Designing a minibinder for a SufE family protein

The target is a SufE family protein from Salinimonas: MLAGKTLSAPDSTNAIAHNEVAGCQSLVYLWASEASHKTACFQGWSDAKIIRGVLAVLLEKANALTYEQVLTFDFALYLDQIGLSRHLSQSRADGITQVISRLKTLAFTLQ

The starting binder is: SAERRAKWEGEGERLEALIAETEGKIAAAPPGSPAALSFESRLGRLRAMHIFHADVMAAPPDEDEDDLFEVIVESFFRNL

Computed backbone of the complex, before any changes:
Amino acid sequence: MLAGKTLSAPDSTNAIAHNEVAGCQSLVYLWASEASHKTACFQGWSDAKIIRGVLAVLLEKANALTYEQVLTFDFALYLDQIGLSRHLSQSRADGITQVISRLKTLAFTLQ
Amino acid sequence: SAERRAKWEGEGERLEALIAETEGKIAAAPPGSPAALSFESRLGRLRAMHIFHADVMAAPPDEDEDDLFEVIVESFFRNL
């Protein structure tokens, strides 16, 4: 996995309104490209330190899954099971929900 | 601070040690056994926390977010 590329701040090509995740209090970008047959390379960034940490966890998992698996995987449960979600503010939790929704939209679009 | 940074480095080392220990327990257990499945679940939680911890450590300092991060990590170890 290319972790450095996964969380790099977007360049001018990827720092566009289309890639911005709506409904987040922080600035969050999420984008994807086809990595291989049935899989994507998901990348994201946020100006909030904690959100970048959550993105790292989400994207590491998503980048290990096929499109079909991304569409069906319960990312919210996964984050809760590891203890990341219960201490987050309501606004951060809501934003992460939007990130997960966008992740599945990207997977659906690319499949 | 230097003290906070040192604490976080120690937590990272502790996560690595627990990951290695859990991997060893999985290797010693019959494949697919209830024990192996339990250790596999624990390993997944440890690896995810290690990734989260590493990314937060790499990010610029932020007092409020760093305070929240410490609460999250402390809760993780308490409930591990």
């Amino acid at each position: 996995m290319l972790a450095g590329k996964t969380l790099s701040a977007p360049d001018s090509t990827n720092a566009i309104a289309h890639n911005e995740v709506a409904g987040c209090q922080s600035l969050v970008y999420l984008w994807a490209s086809e990595a291989s047959h049935k899989t994507a390379c998901f990348q994201g960034w946020s100006d909030a330190k904690i959100i970048r940490g959550v993105l790292a966890v989400l994207l590491e998992k998503a980048n290990a899954l096929t499109y079909e698996q991304v569409l069906t995987f319960d990312f919210a449960l996964y984050l809760d099971q590891i203890g990341l979600s219960r201490h987050l503010s309501q606004s951060r939790a809501d934003g992460i929900t939007q990130v997960i929704s966008r992740l599945k939209t990207l997977a659906f679009t690319l499949q | 601070s230097a003290e906070r940074r040192a604490k976080w480095e120690g937590e990272g080392e502790r996560l690595e040690a627990l990951i290695a220990e859990t991997e060893g327990k999985i290797a010693a257990a019959p494949p697919g056994s209830p024990a192996a499945l339990s250790f596999e679940s624990r390993l997944g939680r440890l690896r995810a926390m290690h990734i989260f911890h590493a990314d937060v450590m790499a990010a610029p300092p932020d007092e409020d977010e760093d305070d929240l991060f410490e609460v999250i990590v402390e809760s993780f170890f308490r409930n591990l």

All structures and outcomes here are model predictions, not experimental results.

Do R45E and D66K improve or worsen binding compared with the starting binder, the first reference? They greatly worsen predicted binding. R45 hydrogen-bonds to the backbone of target Q81, and D66 forms a salt bridge with target K49. The candidate cannot be placed reliably, perhaps because reversing the charges spoils both links.

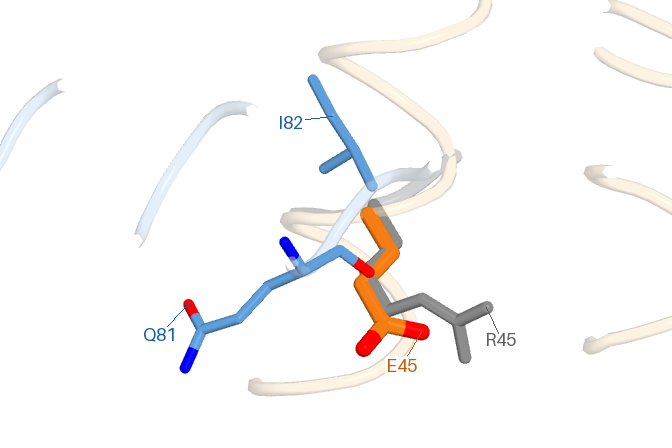
R45E on the reference pose near target Q81 and I82, with the old side chain gray, the new orange and the target's residues blue. Dashes in these pictures mark polar contacts in a single prediction; the text goes by what most predictions agree on, which may be fewer bonds.

Any binding penalty from V56R with N79S? Yes, a large predicted one. V56, on helix 2, rests against target K49, while N79 only grazes target R86. No dependable complex emerges, though repulsion between the new arginine and that lysine is a plausible cause.

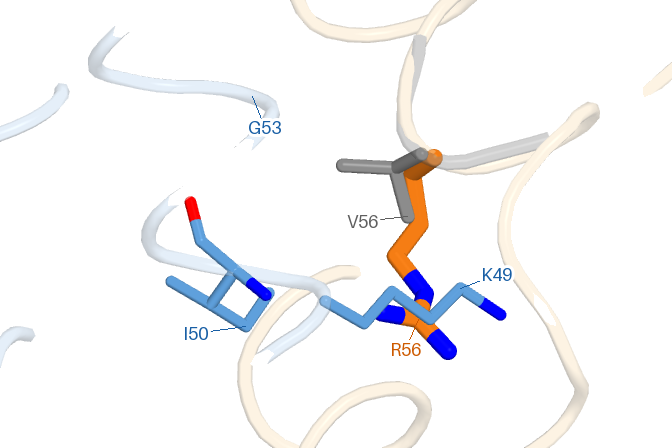
V56R on the reference pose beside target K49, I50 and G53.

With A48V, D55N and V56Y, does the binder become less sticky? No, it is predicted to become stickier. V48 reaches target V57 as well as I82, N55 hydrogen-bonds to the backbone of target K5 and L7, and Y56 spans target K49 and I50. Broader packing and the new hydrogen bonds may both help. All three swaps enter the reference.

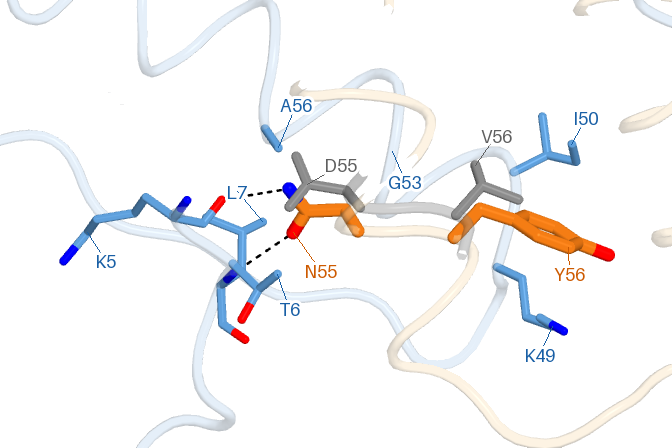
D55N and V56Y with target K5, L7, K49 and I50.

Do V48E, I51V and Y56E help or hurt? They hurt modelled binding badly, leaving no trustworthy pose. The glutamates replace side chains lying against target V57, I82 and I50, where burying charge is probably costly. Valine also shortens the side chain facing target A56, V57 and E60.

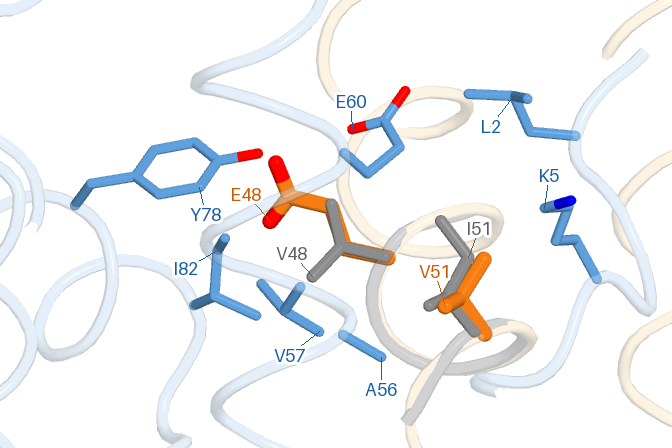
V48E and I51V on the reference pose near target V57, E60 and I82.

Is there a penalty for V48M with I72Q? Yes, a heavy one is predicted. V48 sits against target V57 and I82, and I72, on helix 3, against target H87. Methionine may crowd its site and glutamine may be too polar, but the candidate's placement is too uncertain to tell.

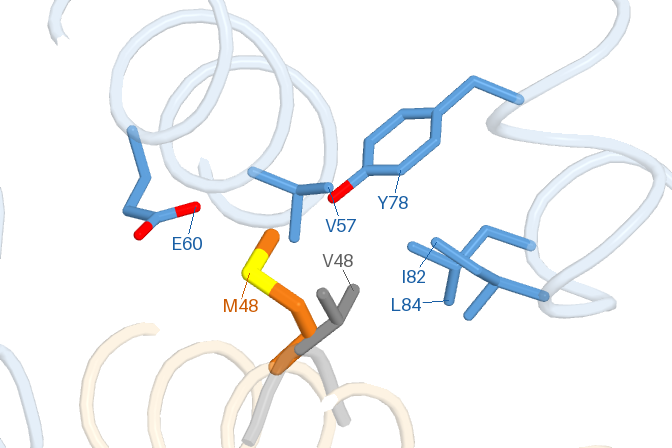
V48M on the reference pose among target V57, Y78 and I82.

Do M49V, A59D and L68W loosen the binder's hold? Yes, its predicted hold is far weaker. D59, in the loop, gains salt bridges to target K49 and R52, while position 49 loses only a glancing contact. However, W68 meets target K49 and I50, giving up leucine's contacts with H87 and R92, and binder Y56 loses its packing. The bulky tryptophan may be displacing that tyrosine.

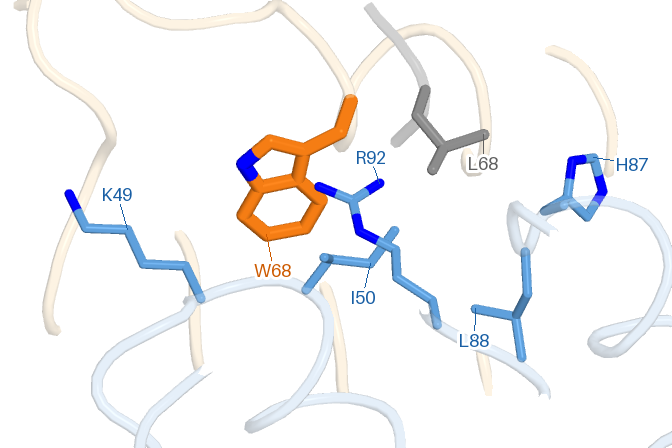
L68W with target K49, I50, H87 and R92.

Do the loop swaps A59I and D62T improve or worsen binding? They worsen it sharply in the prediction. I59 keeps alanine's contact with target K49, adds a backbone hydrogen bond to it and reaches target R52. Position 62 skims that lysine before and after. These contacts do not explain the loss.

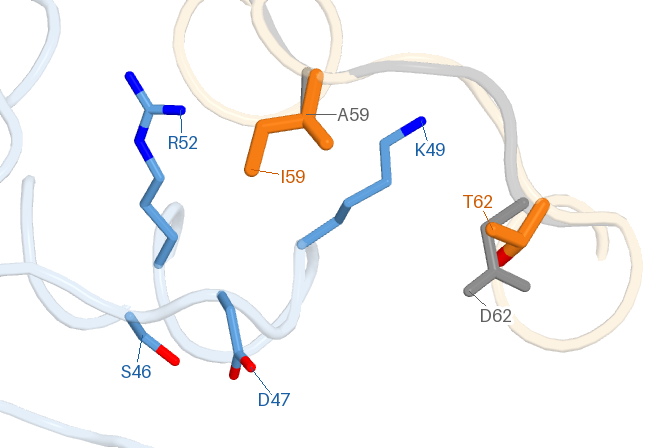
A59I and D62T near target K49 and R52.

Any binding cost from V48A with N55S? None; the prediction is a bonus. A48 keeps target I82 but lets go of V57, and S55 trades asparagine's hydrogen bonds for faint contacts. Binder R45 regains target I82, while binder D66 loses its salt bridge. Smaller side chains may let helix 2 settle better, though the contacts give no clear reason. This candidate becomes the reference.

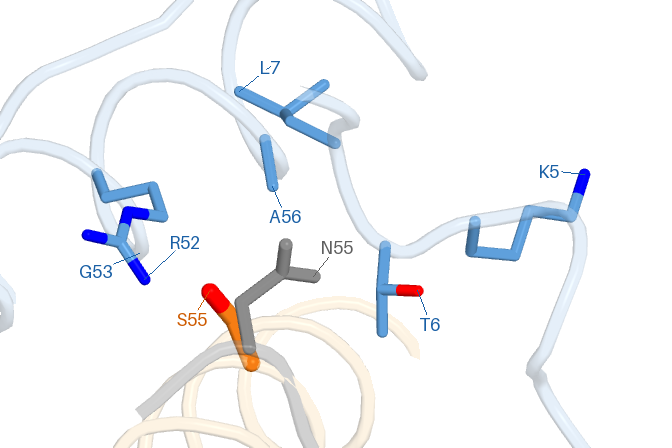
N55S with target K5, T6, L7 and A56.

With H50R, Y56V and S75D, is the binder less sticky? No, it is predicted to be about equally sticky. D75 adds a salt bridge to target R86 and keeps serine's hydrogen bond to H87. R50 leaves target L2, while V56 still touches target K49 and I50. Gains and losses may cancel, and the reference stays unchanged.

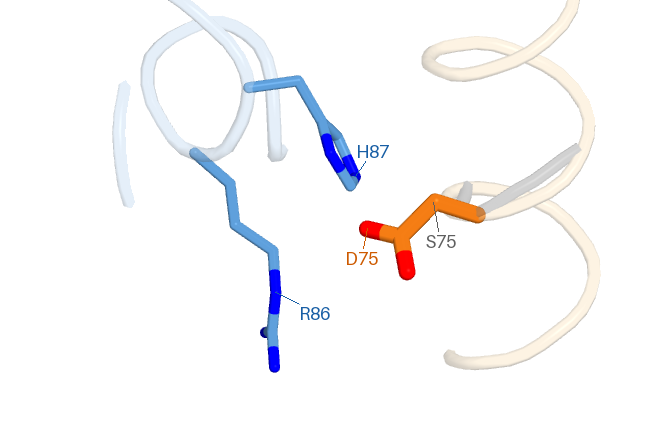
S75D beside target R86 and H87.

Is binding better or worse with A48M, Y56F and I72R? Much worse, as computed, with no credible pose. Phenylalanine merely removes a hydroxyl from the ring on target K49 and I50. Methionine adds bulk by target I82 and arginine brings charge toward target H87, making these likelier culprits, though neither is tested alone.

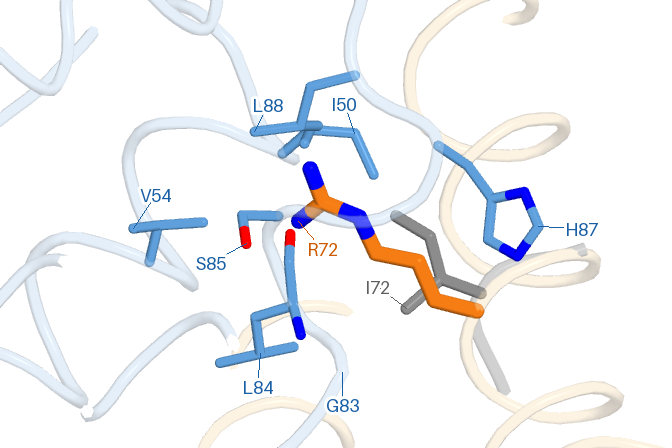
I72R on the reference pose near target L84, H87 and L88.

Do H50Q, I51R and V71K carry a penalty? Yes, a large one for predicted binding. R51 makes a salt bridge with target E60 but abandons isoleucine's contacts with target K5, A56 and V57. Q50 loses target L2, and K71 scarcely reaches target H87, which valine lies against. A charge pair seems a poor substitute for this packing.

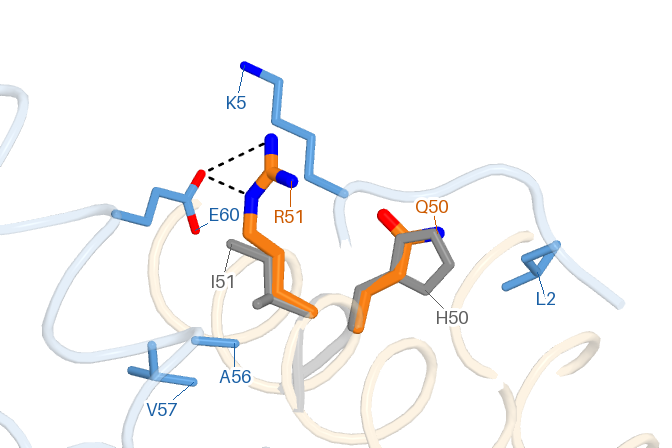
I51R and H50Q with target L2, A56, V57 and E60.

Does the binder grip less well with F52R and E65D? Yes, its modelled grip is far poorer, and its position becomes uncertain. F52 covers target G53, V54 and L84, a nonpolar patch unlikely to welcome arginine. E65 bonds to the backbone of target K49 and I50 and pairs with R92, a network the shorter aspartate may not span.

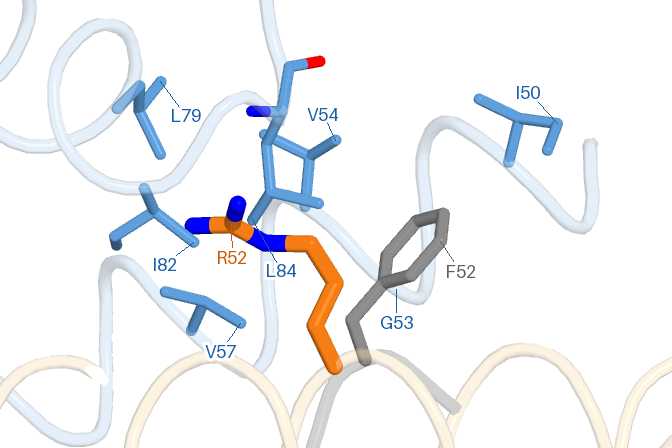
F52R on the reference pose near target G53, V54 and L84.

Do F52H, S55R and F76Y strengthen or weaken binding? They are predicted to weaken it greatly, and no reliable arrangement results. Histidine and tyrosine add polarity where the phenylalanines meet target V54, L84 and I82. Arginine may also fit poorly where the small serine sits near the target's positively charged R52.

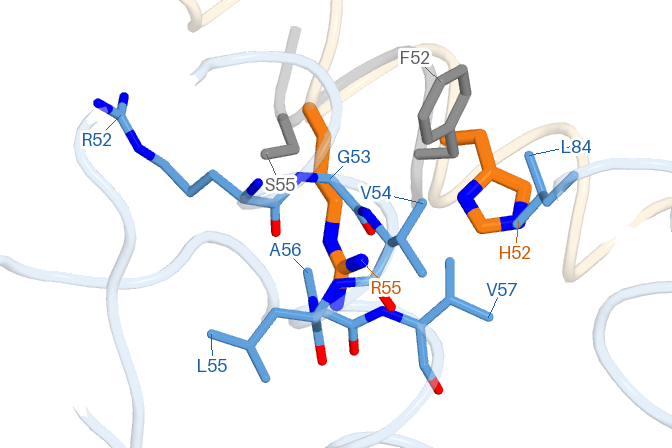
F52H and S55R on the reference pose near target R52, G53, V54 and L84.

Any penalty from H50M, A54L and Y56W? Yes, predicted binding falls. L54 picks up target M1, but M50 loses target L2, and W56 keeps only target K49, dropping I50. Binder F52 also slips off target V54, so the added bulk may disturb neighbouring packing.

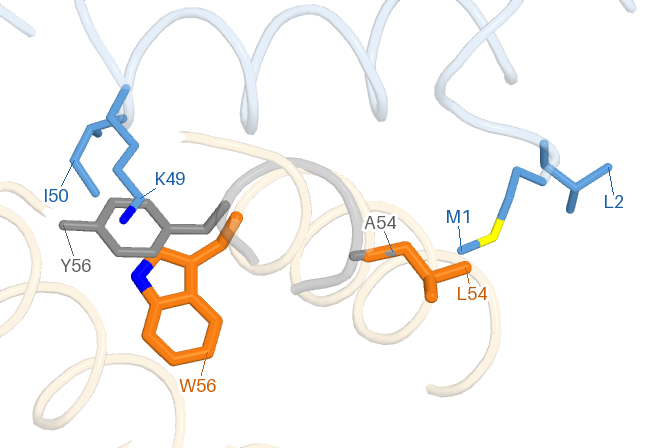
Y56W and A54L with target M1, L2, K49 and I50.

With I51V and E65W, does the binder become less sticky? Yes, far less in the prediction. V51 retains most of isoleucine's contacts but loses target K5. W65 still leans on target K49 and I50, without glutamate's hydrogen bonds to their backbone or its salt bridge to R92. Losing that polar anchor probably matters, although the swaps are not separated.

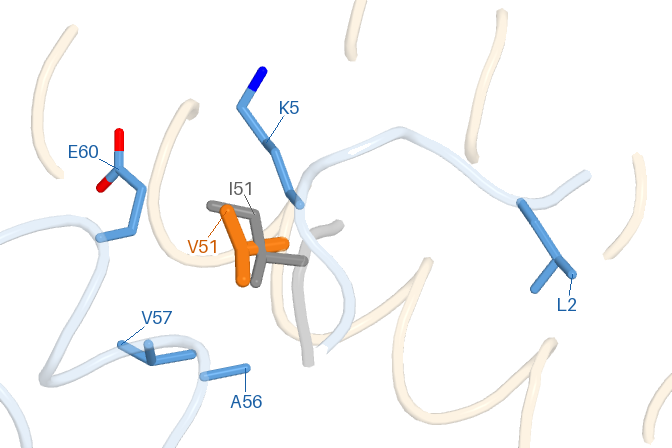
I51V among target K5, A56, V57 and E60.

Do A59L and I72R improve or worsen binding? They worsen computed binding severely. L59 adds contact with target R52, but R72 trades packing against target H87 for a place near the like-charged R92. Binder L68 and S75 also lose interactions with that histidine, suggesting that repulsion unsettles helix 3.

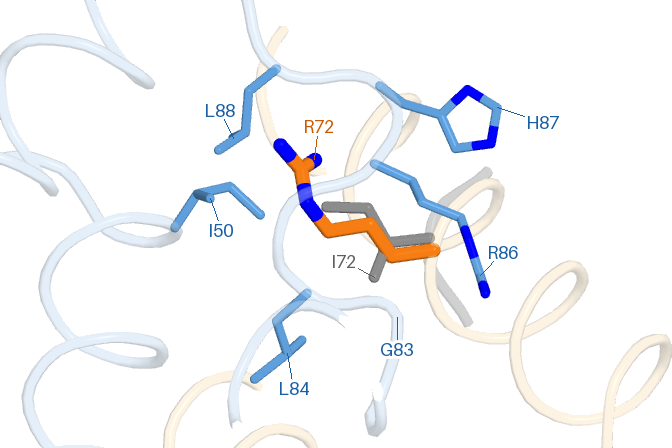
I72R near target I50, R86 and H87.

The best design overall is the candidate made by V48A and N55S. It differs from the start only by D55S and V56Y, and ranks far above it in predicted binding: SAERRAKWEGEGERLEALIAETEGKIAAAPPGSPAALSFESRLGRLRAMHIFHASYMAAPPDEDEDDLFEVIVESFFRNL

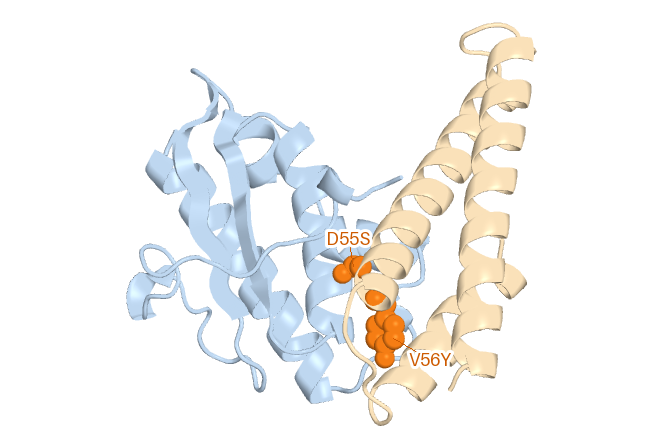
The whole final complex, with the target pale blue, the binder pale orange, and D55S and V56Y as orange spheres.

What does this target want from a binder? On helix 2, the predictions favor nonpolar I51 and F52 over the target surface formed by G53, V54, A56, V57 and L84, flanked by small residues at 48 and 55. Tyrosine at 56 suits target K49 and I50, though valine appears in a comparable candidate. On helix 3, they favor glutamate at 65, joining the backbone of target K49 and I50 to R92. Nonpolar L68, V71 and I72 and a hydrogen-bonding residue at 75 surround target H87, while binder R45 and F76 rest on target I82.

Because the swaps come in groups, the warnings are inferences. The predictions disfavor charge at binder positions 48, 51, 52, 56 and 72, tryptophan at 56, 65 or 68, and larger replacements for A59. They also favor keeping existing packing over gaining a salt bridge at its expense.